User: How can a small helical binder hold a surface where exposed hydrophobic side chains lie among polar loops and backbone groups? The target is 6-carboxy-5,6,7,8-tetrahydropterin synthase from Bacteroidota.

Target: MMQITKIFRFEMAHAIHGYDGPCKHIHGHSYILHVTVSGYHTQQNYLPAPGFIMDFKALKKIVQQHIIQQFDHALLLSGEFIANNPASNSHNNLMLFPAEPTAENLLIFIRNTLQEHLPKEVHLKSLLLYETNDAYAAWYND

Starting binder, 80 residues: QNEALEKILEIIREISRLYQKNPGYSDKLYRIFFRKFNEFQRKYAEASGDSSADSEDFLEEKAAYLEELLEELKEFIRKQ

Predicted structure:
Amino acid sequence: MMQITKIFRFEMAHAIHGYDGPCKHIHGHSYILHVTVSGYHTQQNYLPAPGFIMDFKALKKIVQQHIIQQFDHALLLSGEFIANNPASNSHNNLMLFPAEPTAENLLIFIRNTLQEHLPKEVHLKSLLLYETNDAYAAWYND
Amino acid sequence: QNEALEKILEIIREISRLYQKNPGYSDKLYRIFFRKFNEFQRKYAEASGDSSADSEDFLEEKAAYLEELLEELKEFIRKQ
Repeated sequence: MMQITKIFRFEMAHAIHGYDGPCKHIHGHSYILHVTVSGYHTQQNYLPAPGFIMDFKALKKIVQQHIIQQFDHALLLSGEFIANNPASNSHNNLMLFPAEPTAENLLIFIRNTLQEHLPKEVHLKSLLLYETNDAYAAWYND
Repeated sequence: QNEALEKILEIIREISRLYQKNPGYSDKLYRIFFRKFNEFQRKYAEASGDSSADSEDFLEEKAAYLEELLEELKEFIRKQ
């Protein structure tokens, strides 16, 4: 199955409530998101005109509009974190996320959002989200 | 005691409860929250250019905006 991947970057701060470790404090990452899509067609021959599974500019536009603009330069916190850390409300870029904003929960949000907005002929195959160069969370559409 | 801050925290708890009660719609609720609240936060940043940004008046404005936003989120759920 032929696939294409586009890579996105955004800066985001977060904290995780109910976890006894460094993540319990507000901190930031330079995230790297890999979005991989495929077509539903069998590709034994050349693709028909225009020859793309999807235009990279079109994929960029959808992901920028529906994912990156929401997270870039934001502080994502759960209601539980804010309730237990009321000083966090002083941040002008605060966004109330509906779960603990772990890499896994961000991927769940990203998957659900992209499955809603990608064209019907485009299949979302995988998402990888790096918080650091050495570690990532992944979702695969089996 | 900052009454405006207390109100803000109360509204945040209400929005968080709305997310928890409606797990099938929490992504859409968050997208509405982001769009509306980001508009407020941009206005707030502009208004604070020359004077103090964290006055009681701004906290009261934030509380009022969040209260209105909570009602919009509730209305979205009622229509589902």

Expert: It has to cover the greasy patches while giving partners to the polar groups it buries. Here the target's Met95, Leu96, Phe97 and Pro98 lie beside a loop carrying Asn92. All structures and binding effects discussed are computed, not measured. Each trial changes the binder and is compared with the reference, the best design so far.

User: What does Ile8Met do in helix 1?

Expert: The calculation disfavors it. Ile8 only grazes the target's Asn89, yet with flexible methionine no reliable pose emerges. So faint a contact does not explain the loss.

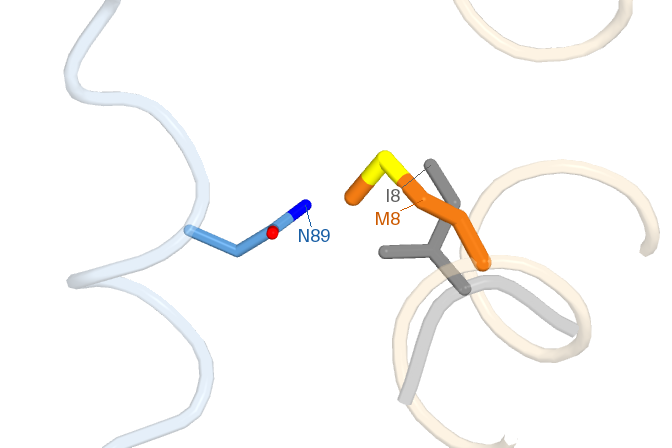
Ile8Met laid onto the earlier pose near target Asn89, with the old side chain gray, the new orange and target residues blue. Throughout, dashed lines are the polar contacts of just the one model drawn; the description keeps to bonds found in a majority of the models.

User: And Ser26Thr, in helix 2?

Expert: It is inferior by the score. Ser26 rests against the target's Pro98, and adding a methyl branch leaves the binding mode uncertain. Space may be tight there.

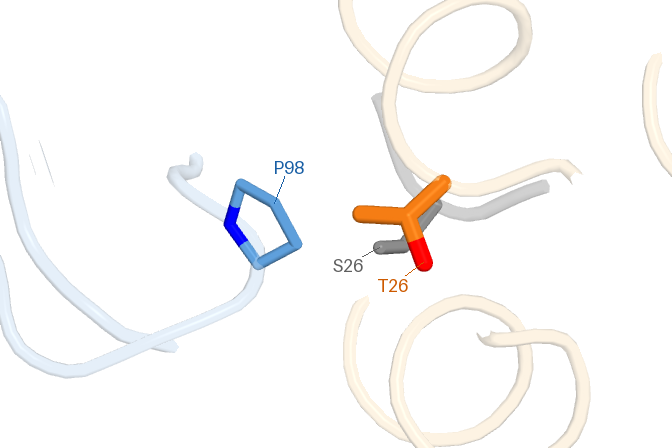
Ser26Thr laid onto the earlier pose beside target Pro98.

User: What about Ser26Met?

Expert: This is disfavored too, again without a dependable pose. Since branched and unbranched replacements both lose, the spot facing target Pro98 probably suits a small residue.

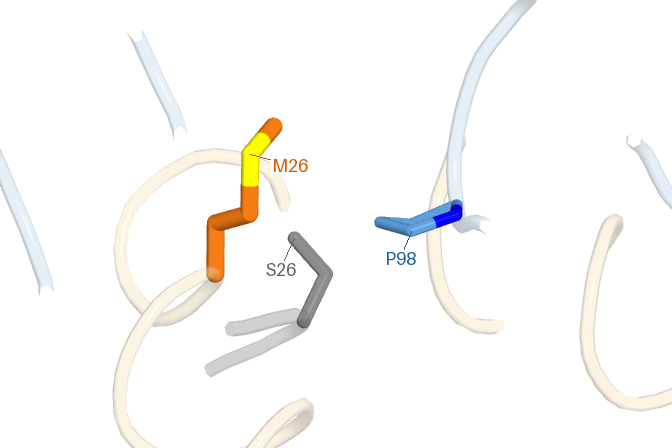
Ser26Met beside target Pro98.

User: How does Gln20Trp fare in helix 1?

Expert: It is about level by the score. Gln20 brushes the target's Pro98, while tryptophan finds no lasting partner. Contacts gained and lost elsewhere may cancel, and Gln20 stays.

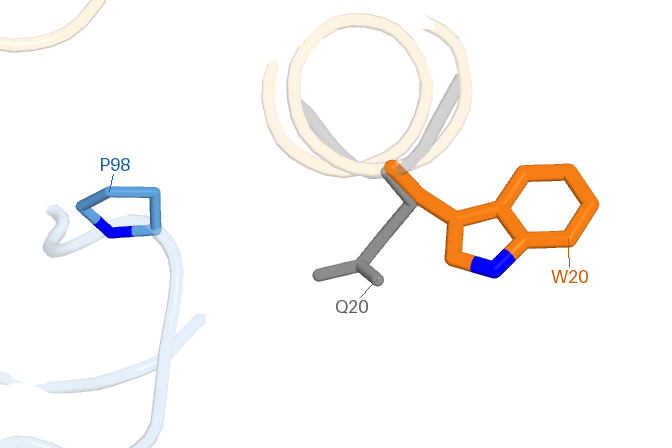
Gln20Trp near target Pro98.

User: What happens with Phe37Gln in helix 2?

Expert: The calculation favors it, making it the reference. Phenylalanine hardly reaches the target's Leu94, whereas glutamine hydrogen-bonds to the backbone of target Asn92 and lies against Met95. Its amide likely satisfies a polar group that a phenyl ring cannot. Binder Tyr30 and Phe58 also pick up contacts with target Phe71 and Ser90, respectively.

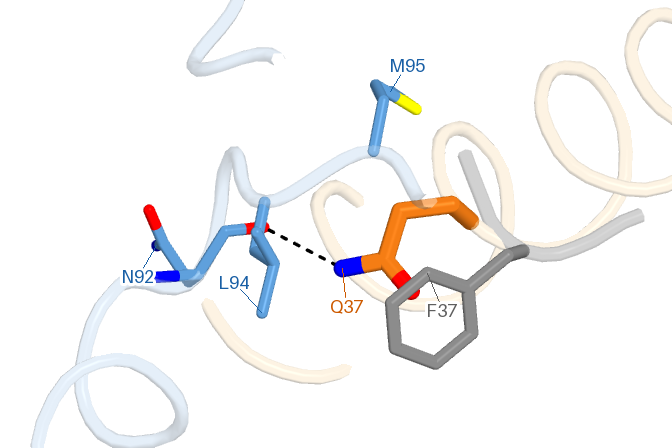
Phe37Gln with target Asn92, Leu94 and Met95.

User: And Leu5Val, early in helix 1?

Expert: By the score, it is inferior. Leucine spans the target's Pro86 and Asn89, but valine holds neither, presumably because it is a carbon shorter.

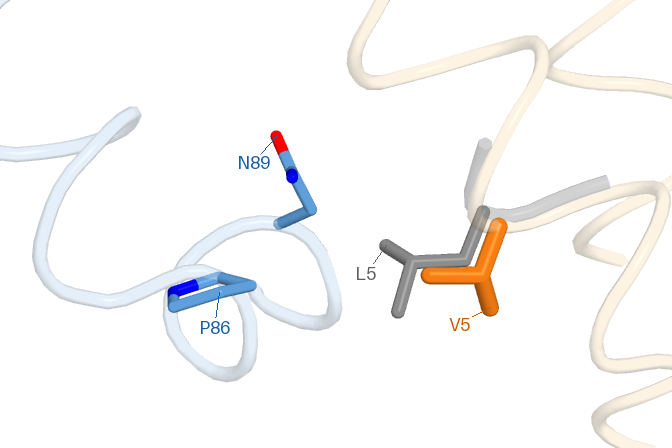
Leu5Val near target Pro86 and Asn89.

User: What comes of Tyr19Met in the same helix?

Expert: It is strongly disfavored. Tyr19 covers the target's Leu96, Phe97 and Pro98 and hydrogen-bonds to the Leu96 backbone. Methionine has neither ring nor hydroxyl, and no convincing pose remains.

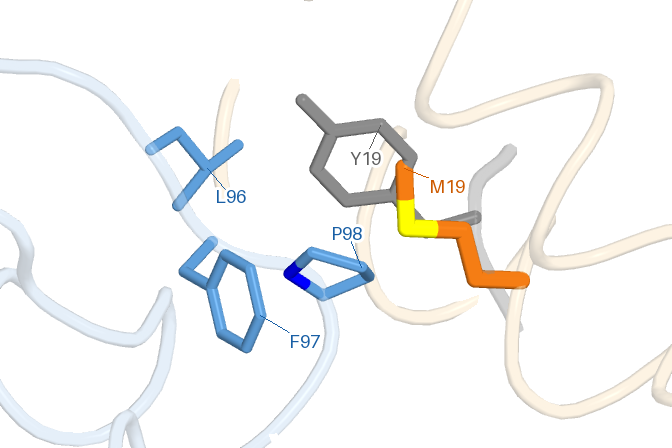
Tyr19Met facing target Leu96, Phe97 and Pro98.

User: How about Ser16Thr, a turn earlier?

Expert: The calculation is essentially indifferent. Serine skims the target's Gly79 and Leu96, and threonine settles against Gly79. That closer fit brings no clear advantage, so it is not kept.

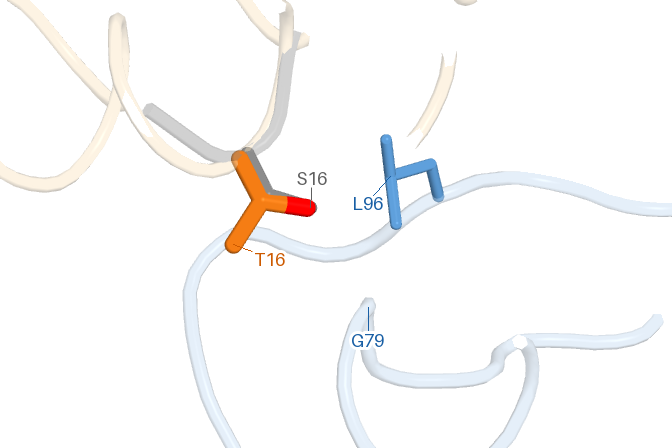
Ser16Thr near target Gly79 and Leu96.

User: What does Tyr19Phe do?

Expert: It is far inferior by the score, with no trustworthy pose. Only the hydroxyl is removed, which suggests that the hydrogen bond to the target's Leu96 backbone is an anchor and that the ring alone is insufficient.

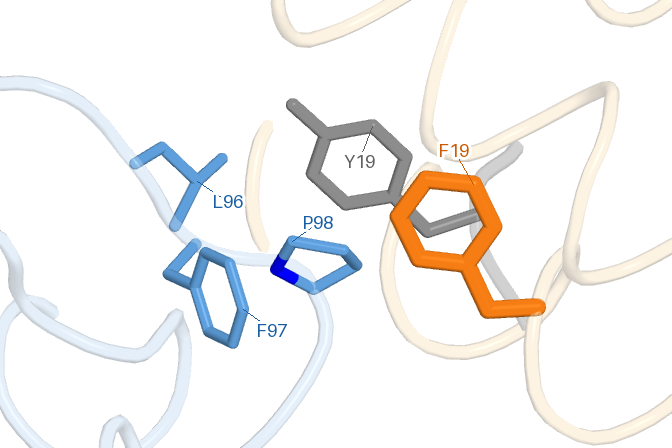
Tyr19Phe facing target Leu96, Phe97 and Pro98.

User: And Leu9Tyr in helix 1?

Expert: The calculation disfavors it. Tyrosine keeps leucine's contact with target Pro86 and adds Asn89, but binder Leu5, Gln41 and Phe58 each lose a contact with that region. The larger ring may gain its reach at their expense.

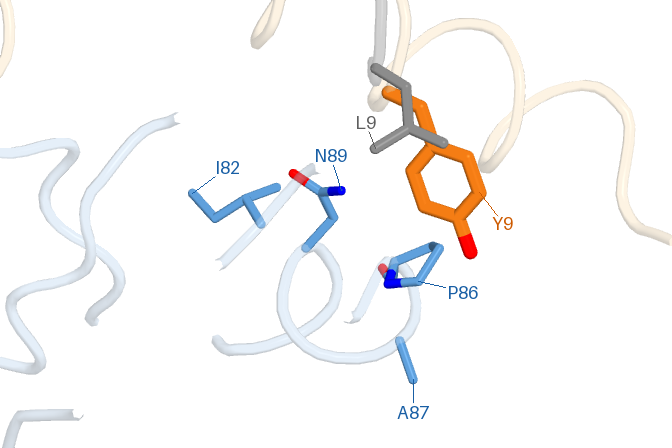
Leu9Tyr among target Ile82, Pro86, Ala87 and Asn89.

User: What about Leu9Val?

Expert: That is also inferior. Valine still touches the target's Pro86, so the contacts offer no clear cause. With larger and smaller residues both losing, leucine's size and shape may simply fit best.

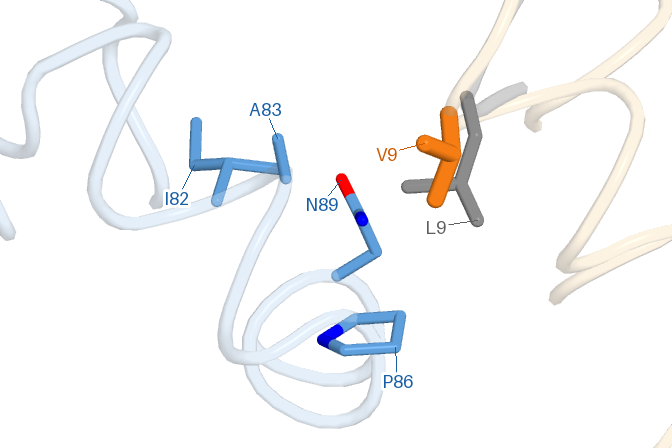
Leu9Val among target Ile82, Ala83, Pro86 and Asn89.

User: How does Phe58Asn fare in helix 3?

Expert: It is disfavored by the calculation. The ring leans on the target's Ser90 and Asn92, while asparagine makes no persistent contact. Even a polar loop can apparently benefit from a broad surface to rest against.

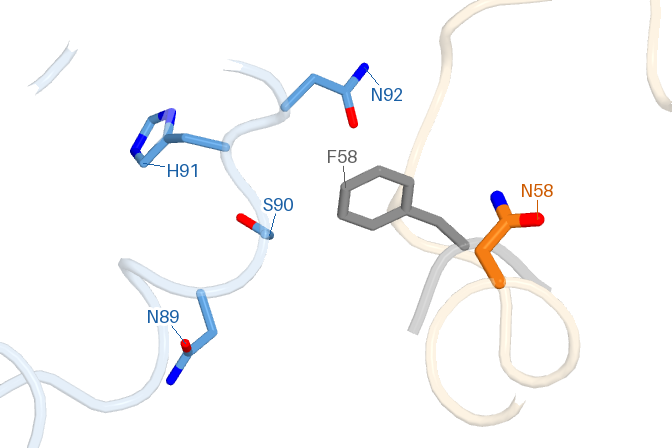
Phe58Asn near target Asn89, Ser90, His91 and Asn92.

User: And Gln37Val?

Expert: It proves far inferior by the score. Valine loses both the hydrogen bond to target Asn92 and the contact with Met95. The binder shifts, and its Tyr19 gives up the bond to the target's Leu96 backbone. As with phenylalanine, a nonpolar side chain seems poorly matched here.

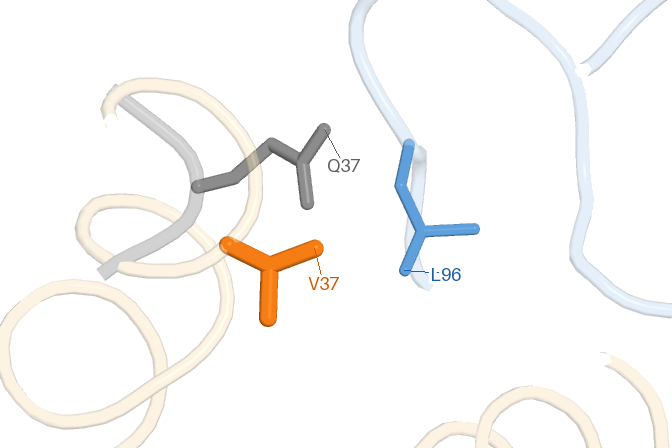
Gln37Val near target Leu96, with the old binder laid onto the new pose.

User: What does Phe34Glu do in helix 2?

Expert: The calculation disfavors it heavily. Phe34 lies across the target's Gln69, Gln70 and Met95, and glutamate yields no credible pose. It probably removes hydrophobic cover and puts a charge where shedding water is costly.

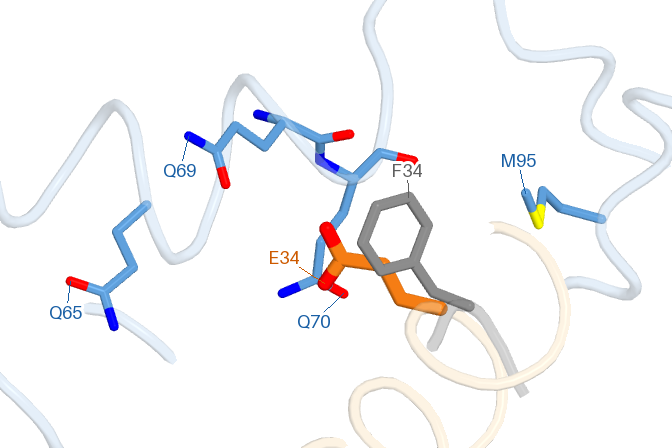
Phe34Glu laid onto the earlier pose near target Gln65, Gln69, Gln70 and Met95.

User: What about Ser16Asp?

Expert: It is superior by the score and joins Gln37 in the reference. Like serine, aspartate only skirts the target's Gly79 and Leu96, so the benefit may be indirect: binder Gln20 now hydrogen-bonds to the target's Pro98 backbone. The gain comes even though binder Asp27 loses its bond to target Asn112 and nears the like-charged Glu116.

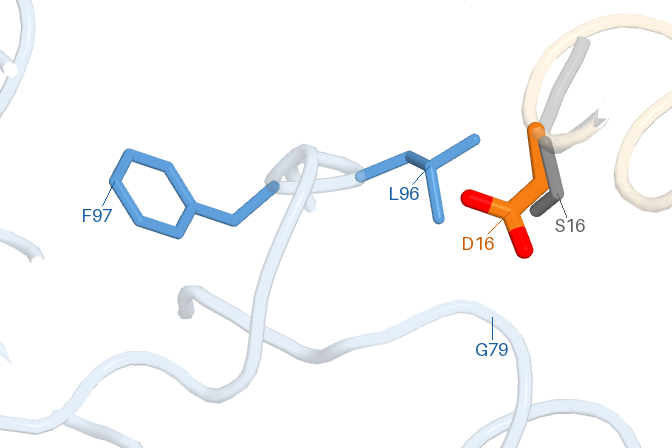
Ser16Asp near target Gly79, Leu96 and Phe97.

User: And Tyr19Asn?

Expert: It is sharply disfavored. Asparagine barely meets the target's Pro98 and loses the bond to Leu96, while binder Gln20 and Ser26 let go of Pro98. Together with methionine and phenylalanine, this suggests the position needs a polar tip held at a ring's length.

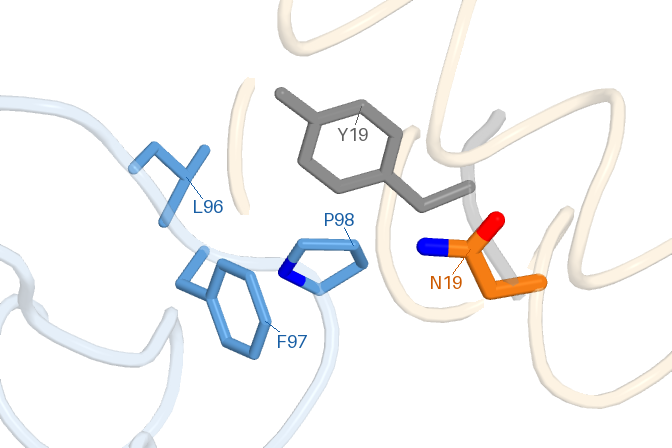
Tyr19Asn facing target Leu96, Phe97 and Pro98.

User: How does Asp16Glu compare?

Expert: By the score, it is much inferior. Glutamate has no stable target contact, and the bond from binder Gln20 to target Pro98 disappears. The charge is unchanged, so aspartate's advantage likely depends on its shorter geometry.

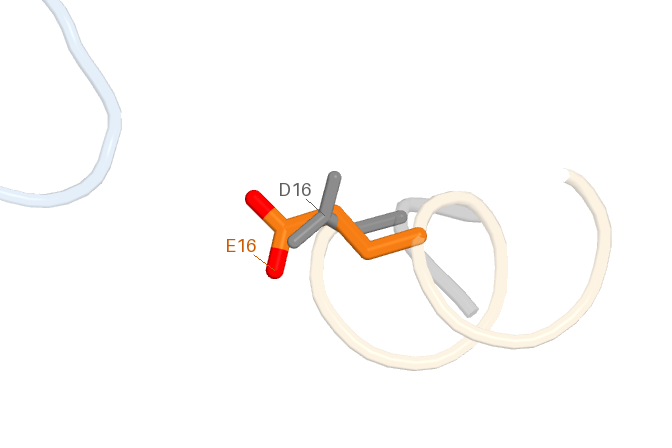
Asp16Glu, with the old binder laid onto the new pose and no target residue close enough to draw.

User: What happens with Phe33Tyr in helix 2?

Expert: The score hardly moves, and Phe33 stays. Either ring sits on the target's Met95 and Leu96, and the hydroxyl adds no bond to the target. A salt bridge from binder Lys28 to target Glu116 is lost with little apparent cost.

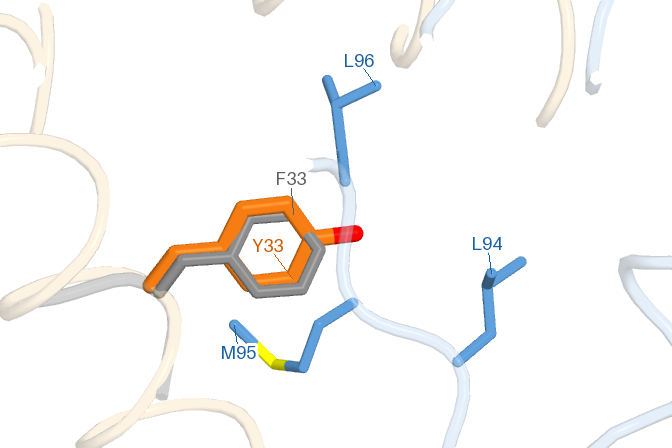
Phe33Tyr beside target Leu94, Met95 and Leu96.

User: And Leu59Tyr in helix 3?

Expert: It is favored by the calculation and becomes the reference. Leucine just brushes the target's Asn89, whereas tyrosine lies against both Asn89 and Ser90. The longer, flat side chain plausibly extends the coverage that neighboring binder Phe58 provides.

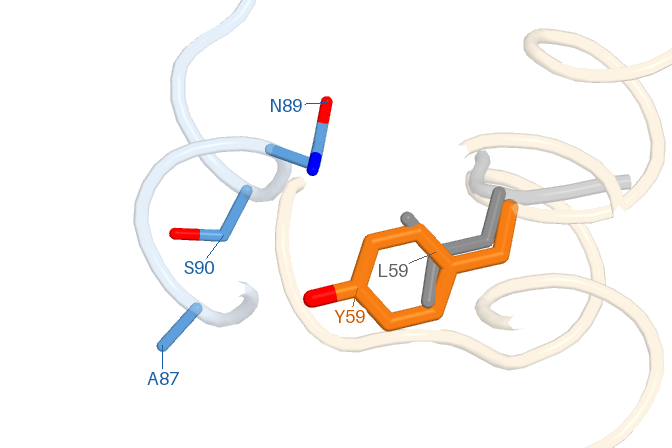
Leu59Tyr near target Ala87, Asn89 and Ser90.

User: Which design is best overall?

Expert: The one carrying Ser16Asp/Phe37Gln/Leu59Tyr. It is far superior to the start by the score, and its interface is predicted with confidence.

Final binder: QNEALEKILEIIREIDRLYQKNPGYSDKLYRIFFRKQNEFQRKYAEASGDSSADSEDFYEEKAAYLEELLEELKEFIRKQ

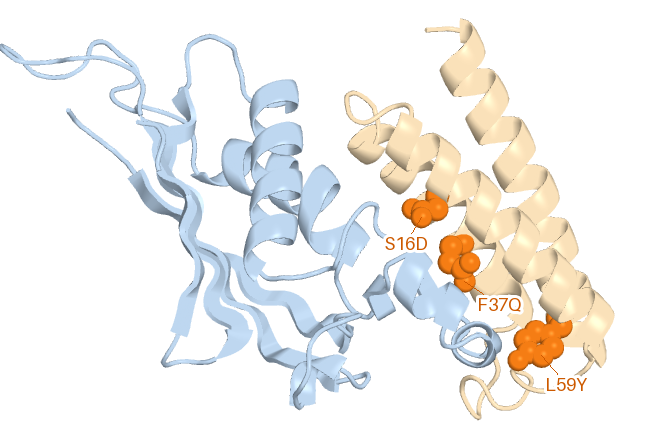
The final complex, with the target pale blue, the binder pale orange and the side chains that differ from the start as orange spheres.

User: So what does this target want from a binder?

Expert: The predictions favor hydrophobic cover over the target's Met95 to Pro98 stretch, pinned by hydrogen bonds to its backbone. On the binder, Tyr19 supplies a ring and a hydroxyl for target Leu96, Gln37 an amide for target Asn92, and Phe34 a nonpolar face for target Met95. Binder Tyr30 and Ile12 add to that cover, though neither is varied, and position 33 accepts phenylalanine or tyrosine.

Around the binder's edges, the predictions prefer leucines at 5 and 9 against target Pro86, aromatic rings at 58 and 59 against target Ser90 and its neighbors, a small serine at 26 and a short aspartate at 16. They argue against replacing Tyr19, putting a nonpolar residue at 37 or an acid at 34, enlarging Ser26, lengthening Asp16, swapping Ile8 for methionine or shortening the leucines.